The target was a bacterial stress-response A/B barrel domain-containing protein.

Target sequence: MAKRIILYNLAEHMTDEAFKEYVTSEKGPLINRLPGVKKYELVKITGAMGGKSPYNYAGIVHLSNAEEFDQKATKTKEYQDFLKKFMPMAKDMIMLSGEEIF

Starting nanobody (VHH) sequence: QVQLVESGGGLVQAGGSLRLSCAASGFTLGDYLTAWFRRAPGKEREFVAAIFPENDDTFYTDSVKGRFTISRDHAKNTVSLQMNSLRPEDTAVYYCAAFKLGWGLPPGEPPLYWGQGTRVTVSA

Nothing here rests on a binding measurement; every structure and outcome was predicted.

The first step made the replacement p.Leu105Gly in the binder's CDR3, where the leucine had no lasting contact with the target. Predicted affinity was higher, and the variant became the parent sequence. Gly105 made no steady contact either, but its neighbours rearranged: Leu101 met target Thr74, and the backbones of Leu101 and Gly102 hydrogen-bonded to target Tyr79 and Arg4, respectively, while Trp103 lost its backbone bond to target Asp70. Glycine's flexibility may have let the loop settle differently.

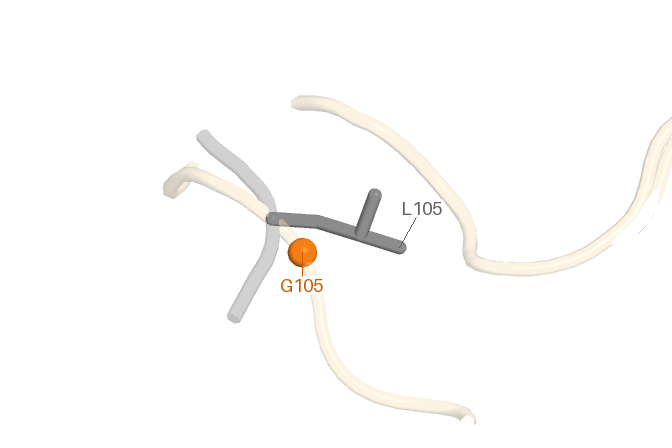
The p.Leu105Gly site, with old side chains gray and new ones orange; target residues, blue in close-ups, are too distant to appear here. Dashes in these pictures mark polar contacts in a single prediction; the text goes by what most predictions agree on, which may be fewer bonds.

Next, p.Phe59Arg replaced a CDR2 ring that rested on target Leu83, Lys84 and Met87. The variant was a far poorer predicted binder. Arg59 lay against target Lys84 and Pro88 and hydrogen-bonded to the Lys84 backbone, but no longer reached Leu83 or Met87. A charged group was probably a poor cover for this hydrophobic helical surface.

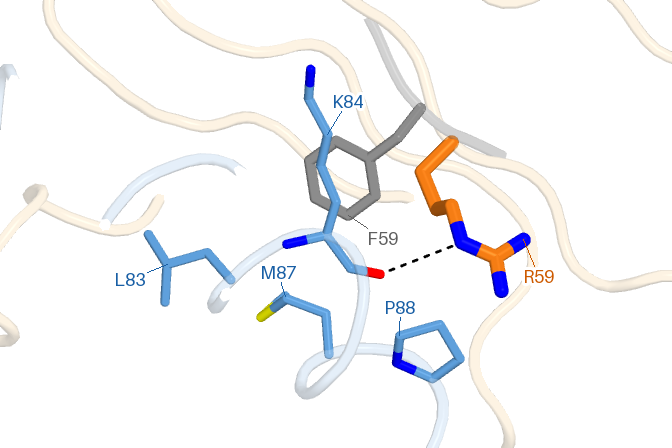
The p.Phe59Arg replacement beside target Leu83, Lys84, Met87 and Pro88.

In CDR3, p.Gly102Trp changed the glycine whose backbone bonded to target Arg4. This was predicted to be deleterious. The bond disappeared, and Trp102 only grazed target Phe69, Asp70 and Thr74, although binder Trp103 gained contact with Phe69. The added bulk apparently did not repay the disturbance to the loop.

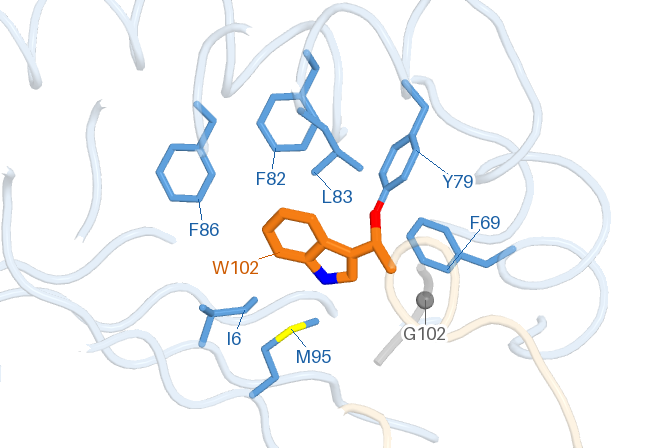
The p.Gly102Trp replacement among target residues including Ile6, Phe69, Tyr79 and Phe82.

The replacement p.Phe52Leu altered a CDR2 residue that lay across target Gln80, Leu83 and Lys84. Predicted affinity was lower. Leu52 retained only Gln80, and new contacts from binder Glu54 to target Lys75 and binder Leu101 to target Tyr79 did not compensate. Leucine kept the hydrophobic character but probably lacked the breadth to span neighbouring turns of the helix.

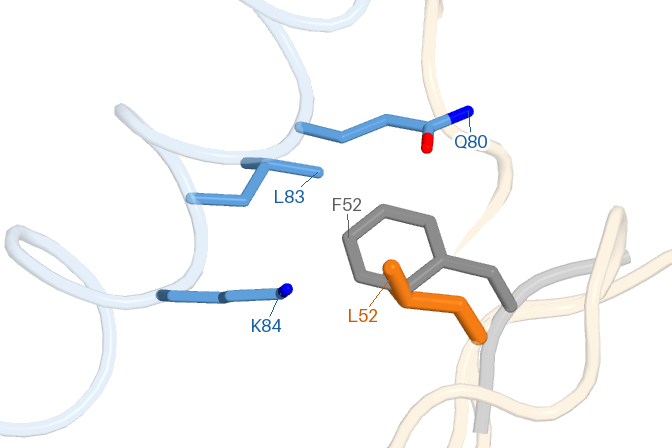
The p.Phe52Leu replacement with target Gln80, Leu83 and Lys84.

One step combined p.Phe52Val, p.Phe99Lys, p.Leu101Val and p.Pro111Asp. Phe52 had covered target Gln80, Leu83 and Lys84. In CDR3, Phe99 had touched target Met87 and Met95, Leu101 had engaged Thr74 and Tyr79, and Pro111 had brushed Met95. The set was predicted to be strongly deleterious. The binder could not be placed reliably, so there were no new contacts to interpret. Smaller side chains and charges beside the methionines were plausible causes, but no single replacement could be blamed.

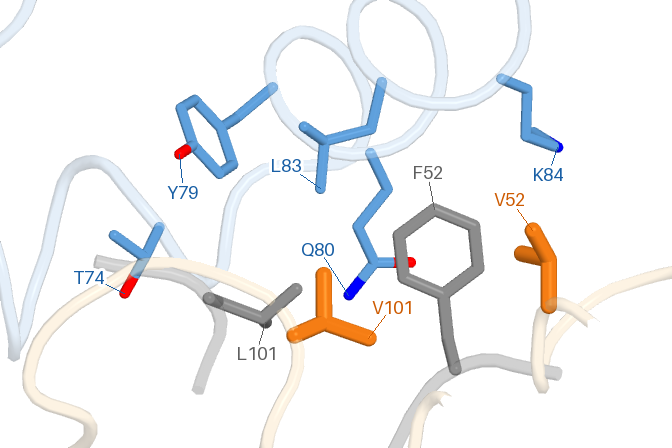
The p.Leu101Val and p.Phe52Val replacements with target Thr74, Tyr79, Gln80, Leu83 and Lys84.

With p.Asp57Arg, the charge was reversed on a CDR2 residue that formed a salt bridge to target Lys84. The result was a poorer predicted binder. Arg57 paired with target Asp81 and hydrogen-bonded to Gln80, but also sat near the positive charges of Lys77 and Lys84. Repulsion and the loss of the original bridge likely outweighed the gains.

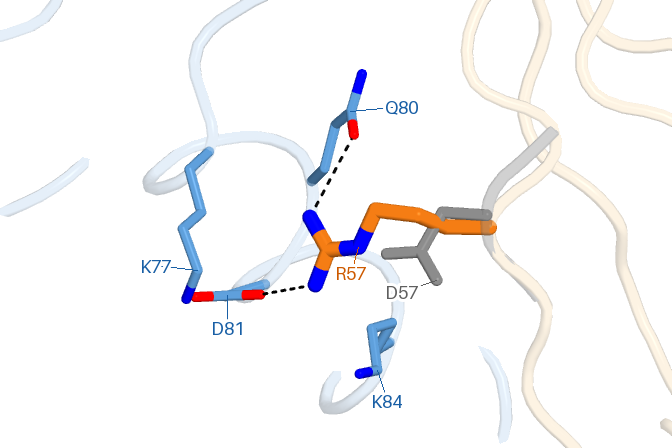
The p.Asp57Arg replacement near target Lys77, Gln80, Asp81 and Lys84.

The following step joined p.Leu33Ile, p.Asn55Glu, p.Gly102Ser and p.Trp103Phe. Leu33 in CDR1 had leaned on target Met87, Asn55 in CDR2 had hydrogen-bonded to target Gln80, the Gly102 backbone had bonded to target Arg4, and Trp103 had contacted target Ile6 and Met95. Predicted affinity was much lower, and no dependable binding arrangement emerged. Disturbing contacts in all three loops at once may have been too much, though the individual effects could not be separated.

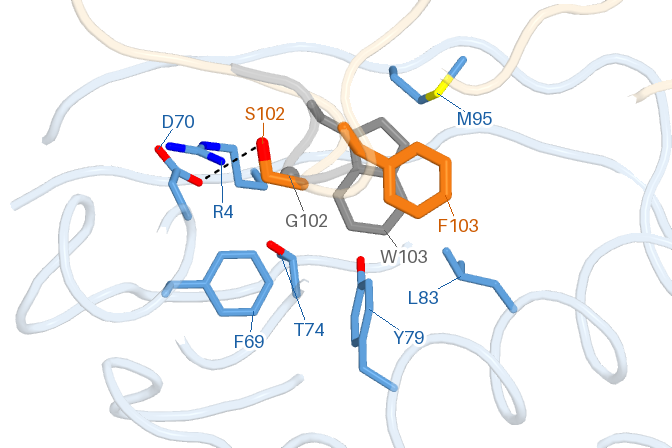
The p.Trp103Phe and p.Gly102Ser replacements with target residues including Arg4, Phe69, Asp70 and Met95.

On its own, p.Phe99Val shortened the CDR3 side chain that touched target Met87 and Met95. It was predicted to be neutral and was not carried forward. Val99 kept only Met95, and the backbone bond to target Tyr79 passed from binder Leu101 to Gly102. A small hydrophobic residue seemed able to stand in for the ring.

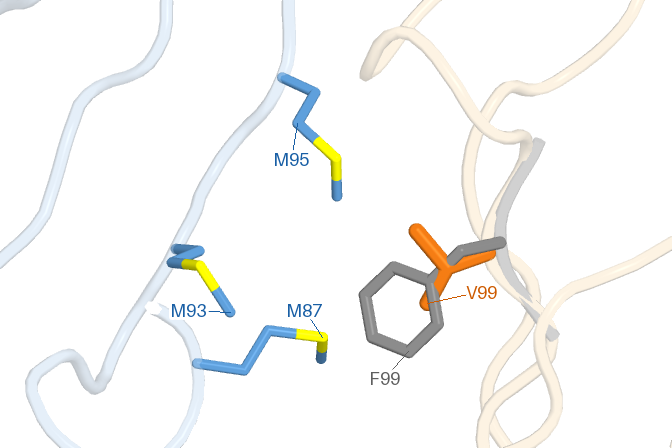
The p.Phe99Val replacement facing target Met87, Met93 and Met95.

Then came p.Phe52Tyr, p.Glu54Asp, p.Asn55Asp and p.Phe99Glu together. In the parent sequence, Phe52 rested on target Gln80, Leu83 and Lys84, Glu54 formed a salt bridge with target Lys75, Asn55 bonded to target Gln80, and Phe99 met target Met87 and Met95. This variant was a much poorer predicted binder, with no trustworthy model of the complex. As with the earlier lysine, a charge at position 99 may have clashed with its nonpolar surroundings, but the CDR2 changes could equally have been responsible.

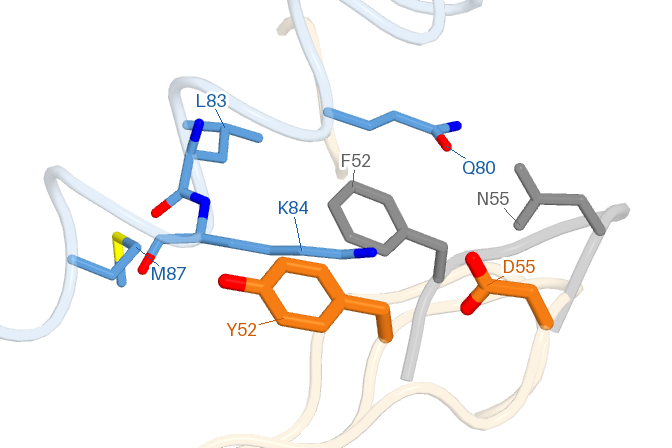
The p.Phe52Tyr and p.Asn55Asp replacements with target Gln80, Leu83, Lys84 and Met87.

Also in CDR2, p.Thr58Gln exchanged a threonine that only skimmed target Lys84. Predicted affinity was essentially unchanged, and the parent sequence stayed. Gln58 had no persistent target contact, suggesting that this position mattered little despite lying between two interface residues.

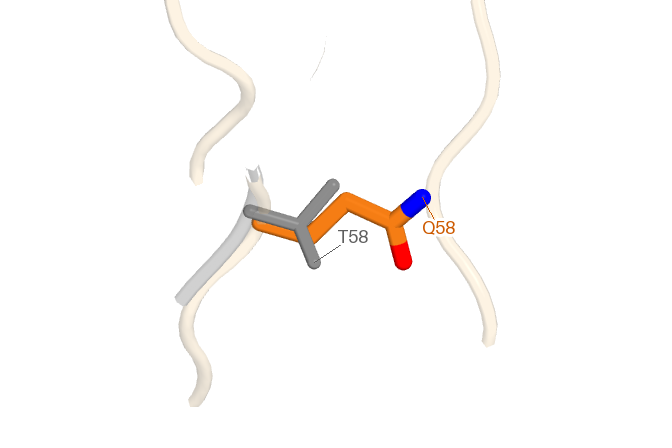
The p.Thr58Gln site, with no target residue near enough to be drawn.

Another step brought together p.Phe52Leu, p.Leu101Ser, p.Gly102Trp and p.Trp103Tyr. Phe52 had spanned target Gln80, Leu83 and Lys84, while the three CDR3 residues had engaged target Thr74 and Tyr79, Arg4, and Ile6 and Met95, in that order. The combination was predicted to be deleterious. Leu52 again held only target Gln80, and Ser101 kept Thr74. Trp102 lay among target Ile6, Phe86, Met87, Ala90, Met93 and Met95, with a backbone bond to Tyr79. Tyr103 touched target Arg4, Ile6, Ile31, Tyr40, Val61, Phe69 and Phe82, with hydrogen bonds to Arg4 and Lys27. These extensive contacts did not explain the outcome, although p.Phe52Leu, already unfavorable alone, may have contributed.

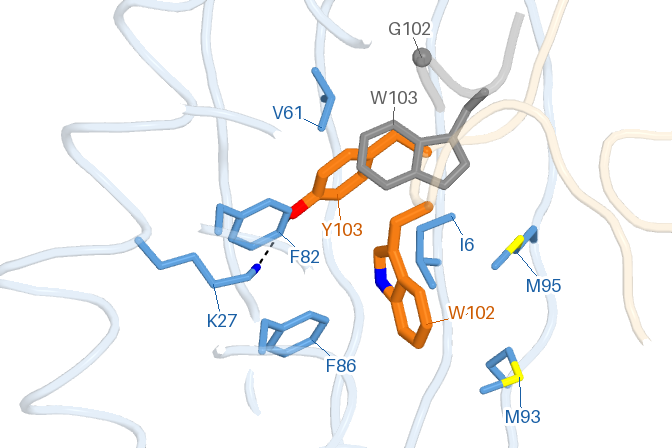
The p.Trp103Tyr and p.Gly102Trp replacements, with the old binder overlaid on the new pose, near target residues including Ile6, Lys27, Phe86 and Met95.

The replacement p.Gly104Thr added a side chain where CDR3 lightly touched target Arg4 and Ser97. Its predicted effect was neutral, and it was not retained at this step. Thr104 settled against target Asp70, while the backbone bonds from binder Leu101 to target Tyr79 and binder Gly102 to target Arg4 were lost. The gain and the losses may have cancelled.

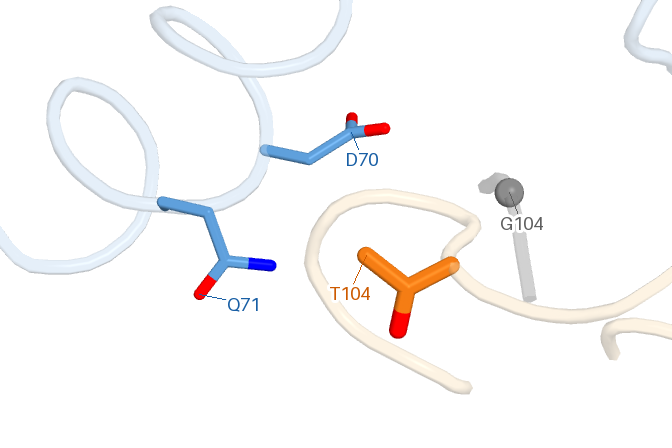
The p.Gly104Thr replacement beside target Asp70 and Gln71, with the old binder overlaid on the new pose.

With p.Phe99Leu, an aliphatic side chain took the place of the ring against target Met87 and Met95. The variant was neither a better nor a poorer predicted binder, so Phe99 remained. Like valine, Leu99 kept only target Met95, supporting the inference that this position did not require an aromatic ring.

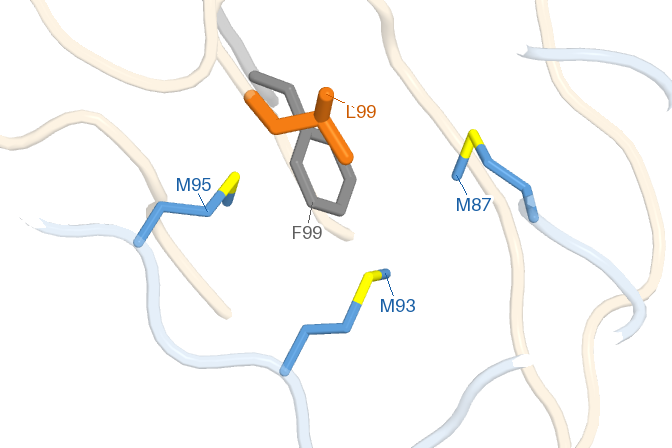
The p.Phe99Leu replacement with target Met87, Met93 and Met95.

Further along CDR3, p.Leu112Phe changed a residue without any stable target contact. Predicted affinity was much higher, and this became the parent sequence. Phe112 itself only brushed target Met95, but the binder's framework gained interactions: Arg39 formed a salt bridge with target Asp92, and Glu44 touched and hydrogen-bonded to target Asn9. The ring's own contact hardly accounted for so large an effect, so it may have acted indirectly, by adjusting how the loop and framework met the target.

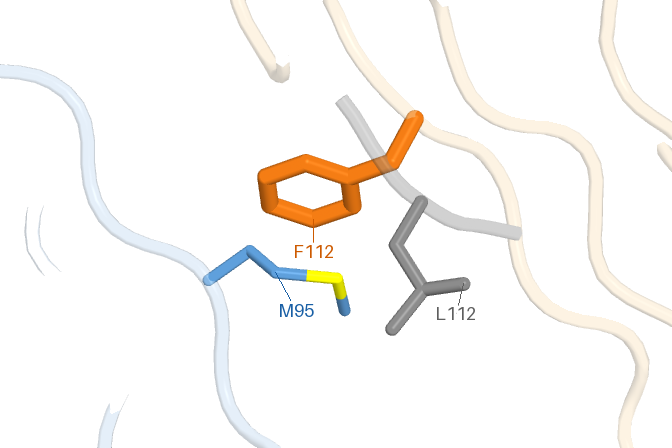
The p.Leu112Phe replacement next to target Met95.

On that background, p.Phe99Tyr, p.Gly104Thr, p.Gly105Leu and p.Pro110Arg were made together. Phe99 now rested on target Met95, Gly104 grazed target Arg4, Asp70 and Ser97, Gly105 grazed Asp70, and Pro110 had no regular partner. The set was predicted to be beneficial, and all four entered the parent sequence.

The binder shifted on the target. Tyr99 contacted target Met87, Met93 and Met95 and hydrogen-bonded to the Met93 backbone, while Thr104 bonded to target Asp70 through both backbone and side chain. Leu105 just reached target Ser97, and Arg110 made no steady contact. The backbones of binder Lys100 and Leu101 gained bonds to target Arg4, and Leu101 met target Leu83. In exchange, binder Arg39 and Lys43 lost salt bridges to target Asp92 and Glu12, and binder Glu44 lost its hydrogen bond to target Asn9. Tyrosine plausibly suited the site by pairing a nonpolar ring with an uncharged hydrogen-bonding tip, but the credit belonged to the whole set. Notably, it included a replacement that had been neutral alone and a reversal of the first step, a hint that effects depended on context.

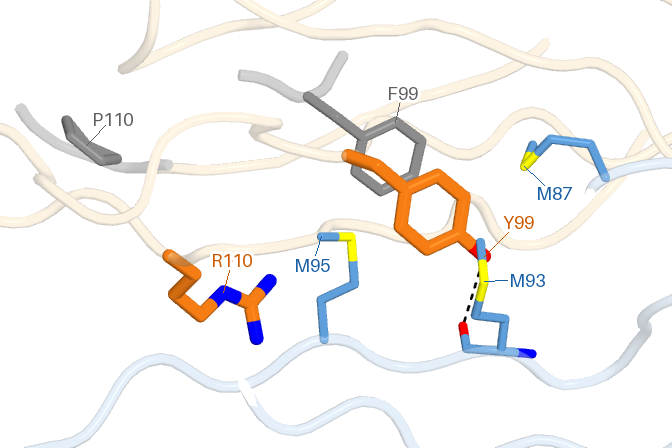
The p.Phe99Tyr and p.Pro110Arg replacements with target Met87, Met93 and Met95.

The next step combined p.Leu33Ile, p.Phe59Tyr, p.Leu105Gly and p.Phe112His. Leu33 had lightly touched target Leu83 and Met87, and Leu105 target Ser97. Phe59 had covered target Leu83, Lys84 and Met87, and Phe112 had by now settled on target Ile94 and Met95. Predicted affinity was far lower, and the binder's position could not be modelled with confidence. More polar rings at two hydrophobic contacts offered one explanation, though p.Leu33Ile had also featured in an earlier strongly unfavorable set.

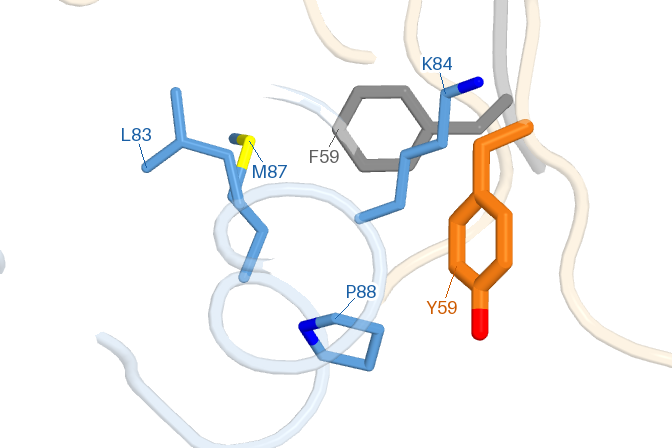
The p.Phe59Tyr replacement beside target Leu83, Lys84, Met87 and Pro88.

The replacement p.Lys100Gly removed the side chain of a CDR3 residue that bonded to target Arg4 through its backbone. It was predicted to be deleterious. Gly100 kept that bond, but binder Leu101 lost its own bond to Arg4, and binder Pro111 lost contact with target Leu96. The lysine had probably helped to hold the loop in shape, which the more flexible glycine did less well.

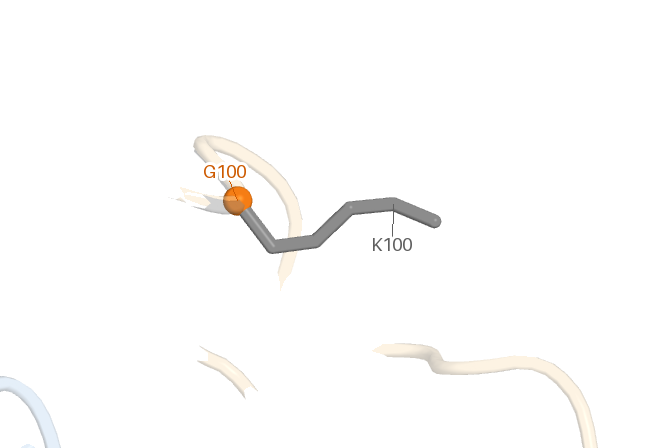
The p.Lys100Gly site, with no target residue close enough to be shown.

The best design overall was therefore the one carrying p.Phe99Tyr, p.Gly104Thr, p.Pro110Arg and p.Leu112Phe relative to the start, with leucine restored at position 105. It was a far better predicted binder than the starting nanobody, and its interface was modelled with confidence.

Final sequence: QVQLVESGGGLVQAGGSLRLSCAASGFTLGDYLTAWFRRAPGKEREFVAAIFPENDDTFYTDSVKGRFTISRDHAKNTVSLQMNSLRPEDTAVYYCAAYKLGWTLPPGERPFYWGQGTRVTVSA

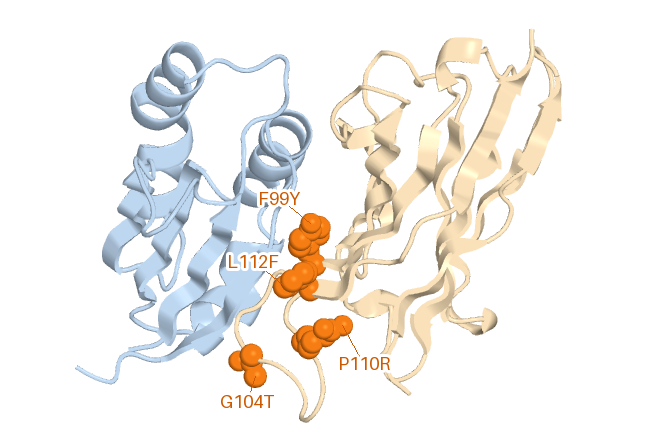
The whole final complex, with the target pale blue, the binder pale orange and the side chains that differ from the start as orange spheres.

Taken together, the predictions favored a binder that covered the target's helical surface from Gln80 to Pro88 with nonpolar rings: Phe52 and Phe59 in CDR2, joined by framework Phe47. Around them lay complementary polar pairs, with binder Asp57, Glu54 and Glu44 facing target Lys84, Lys75 and Lys91, respectively, and binder Asn55 bonding to target Gln80.

In CDR3, the predictions favored an uncharged, largely hydrophobic residue at position 99 against the target's methionines, tyrosine in the best design, and phenylalanine at 112, which with Pro111 covered target Ile94 to Leu96. The preferred loop presented the backbone of residues 100 to 102 to target Arg4 and Thr104 to target Asp70. It also laid Trp103 against target Ala2, Leu63, Ala66 and Ser97 to Glu99. The changes to avoid, on this evidence, were arginine at binder positions 57 or 59, a smaller side chain at 52, glycine at 100 and tryptophan at 102. Charge at 99 and more polar rings at 59 and 112 were also suspect, though less certainly, because they appeared only alongside other replacements.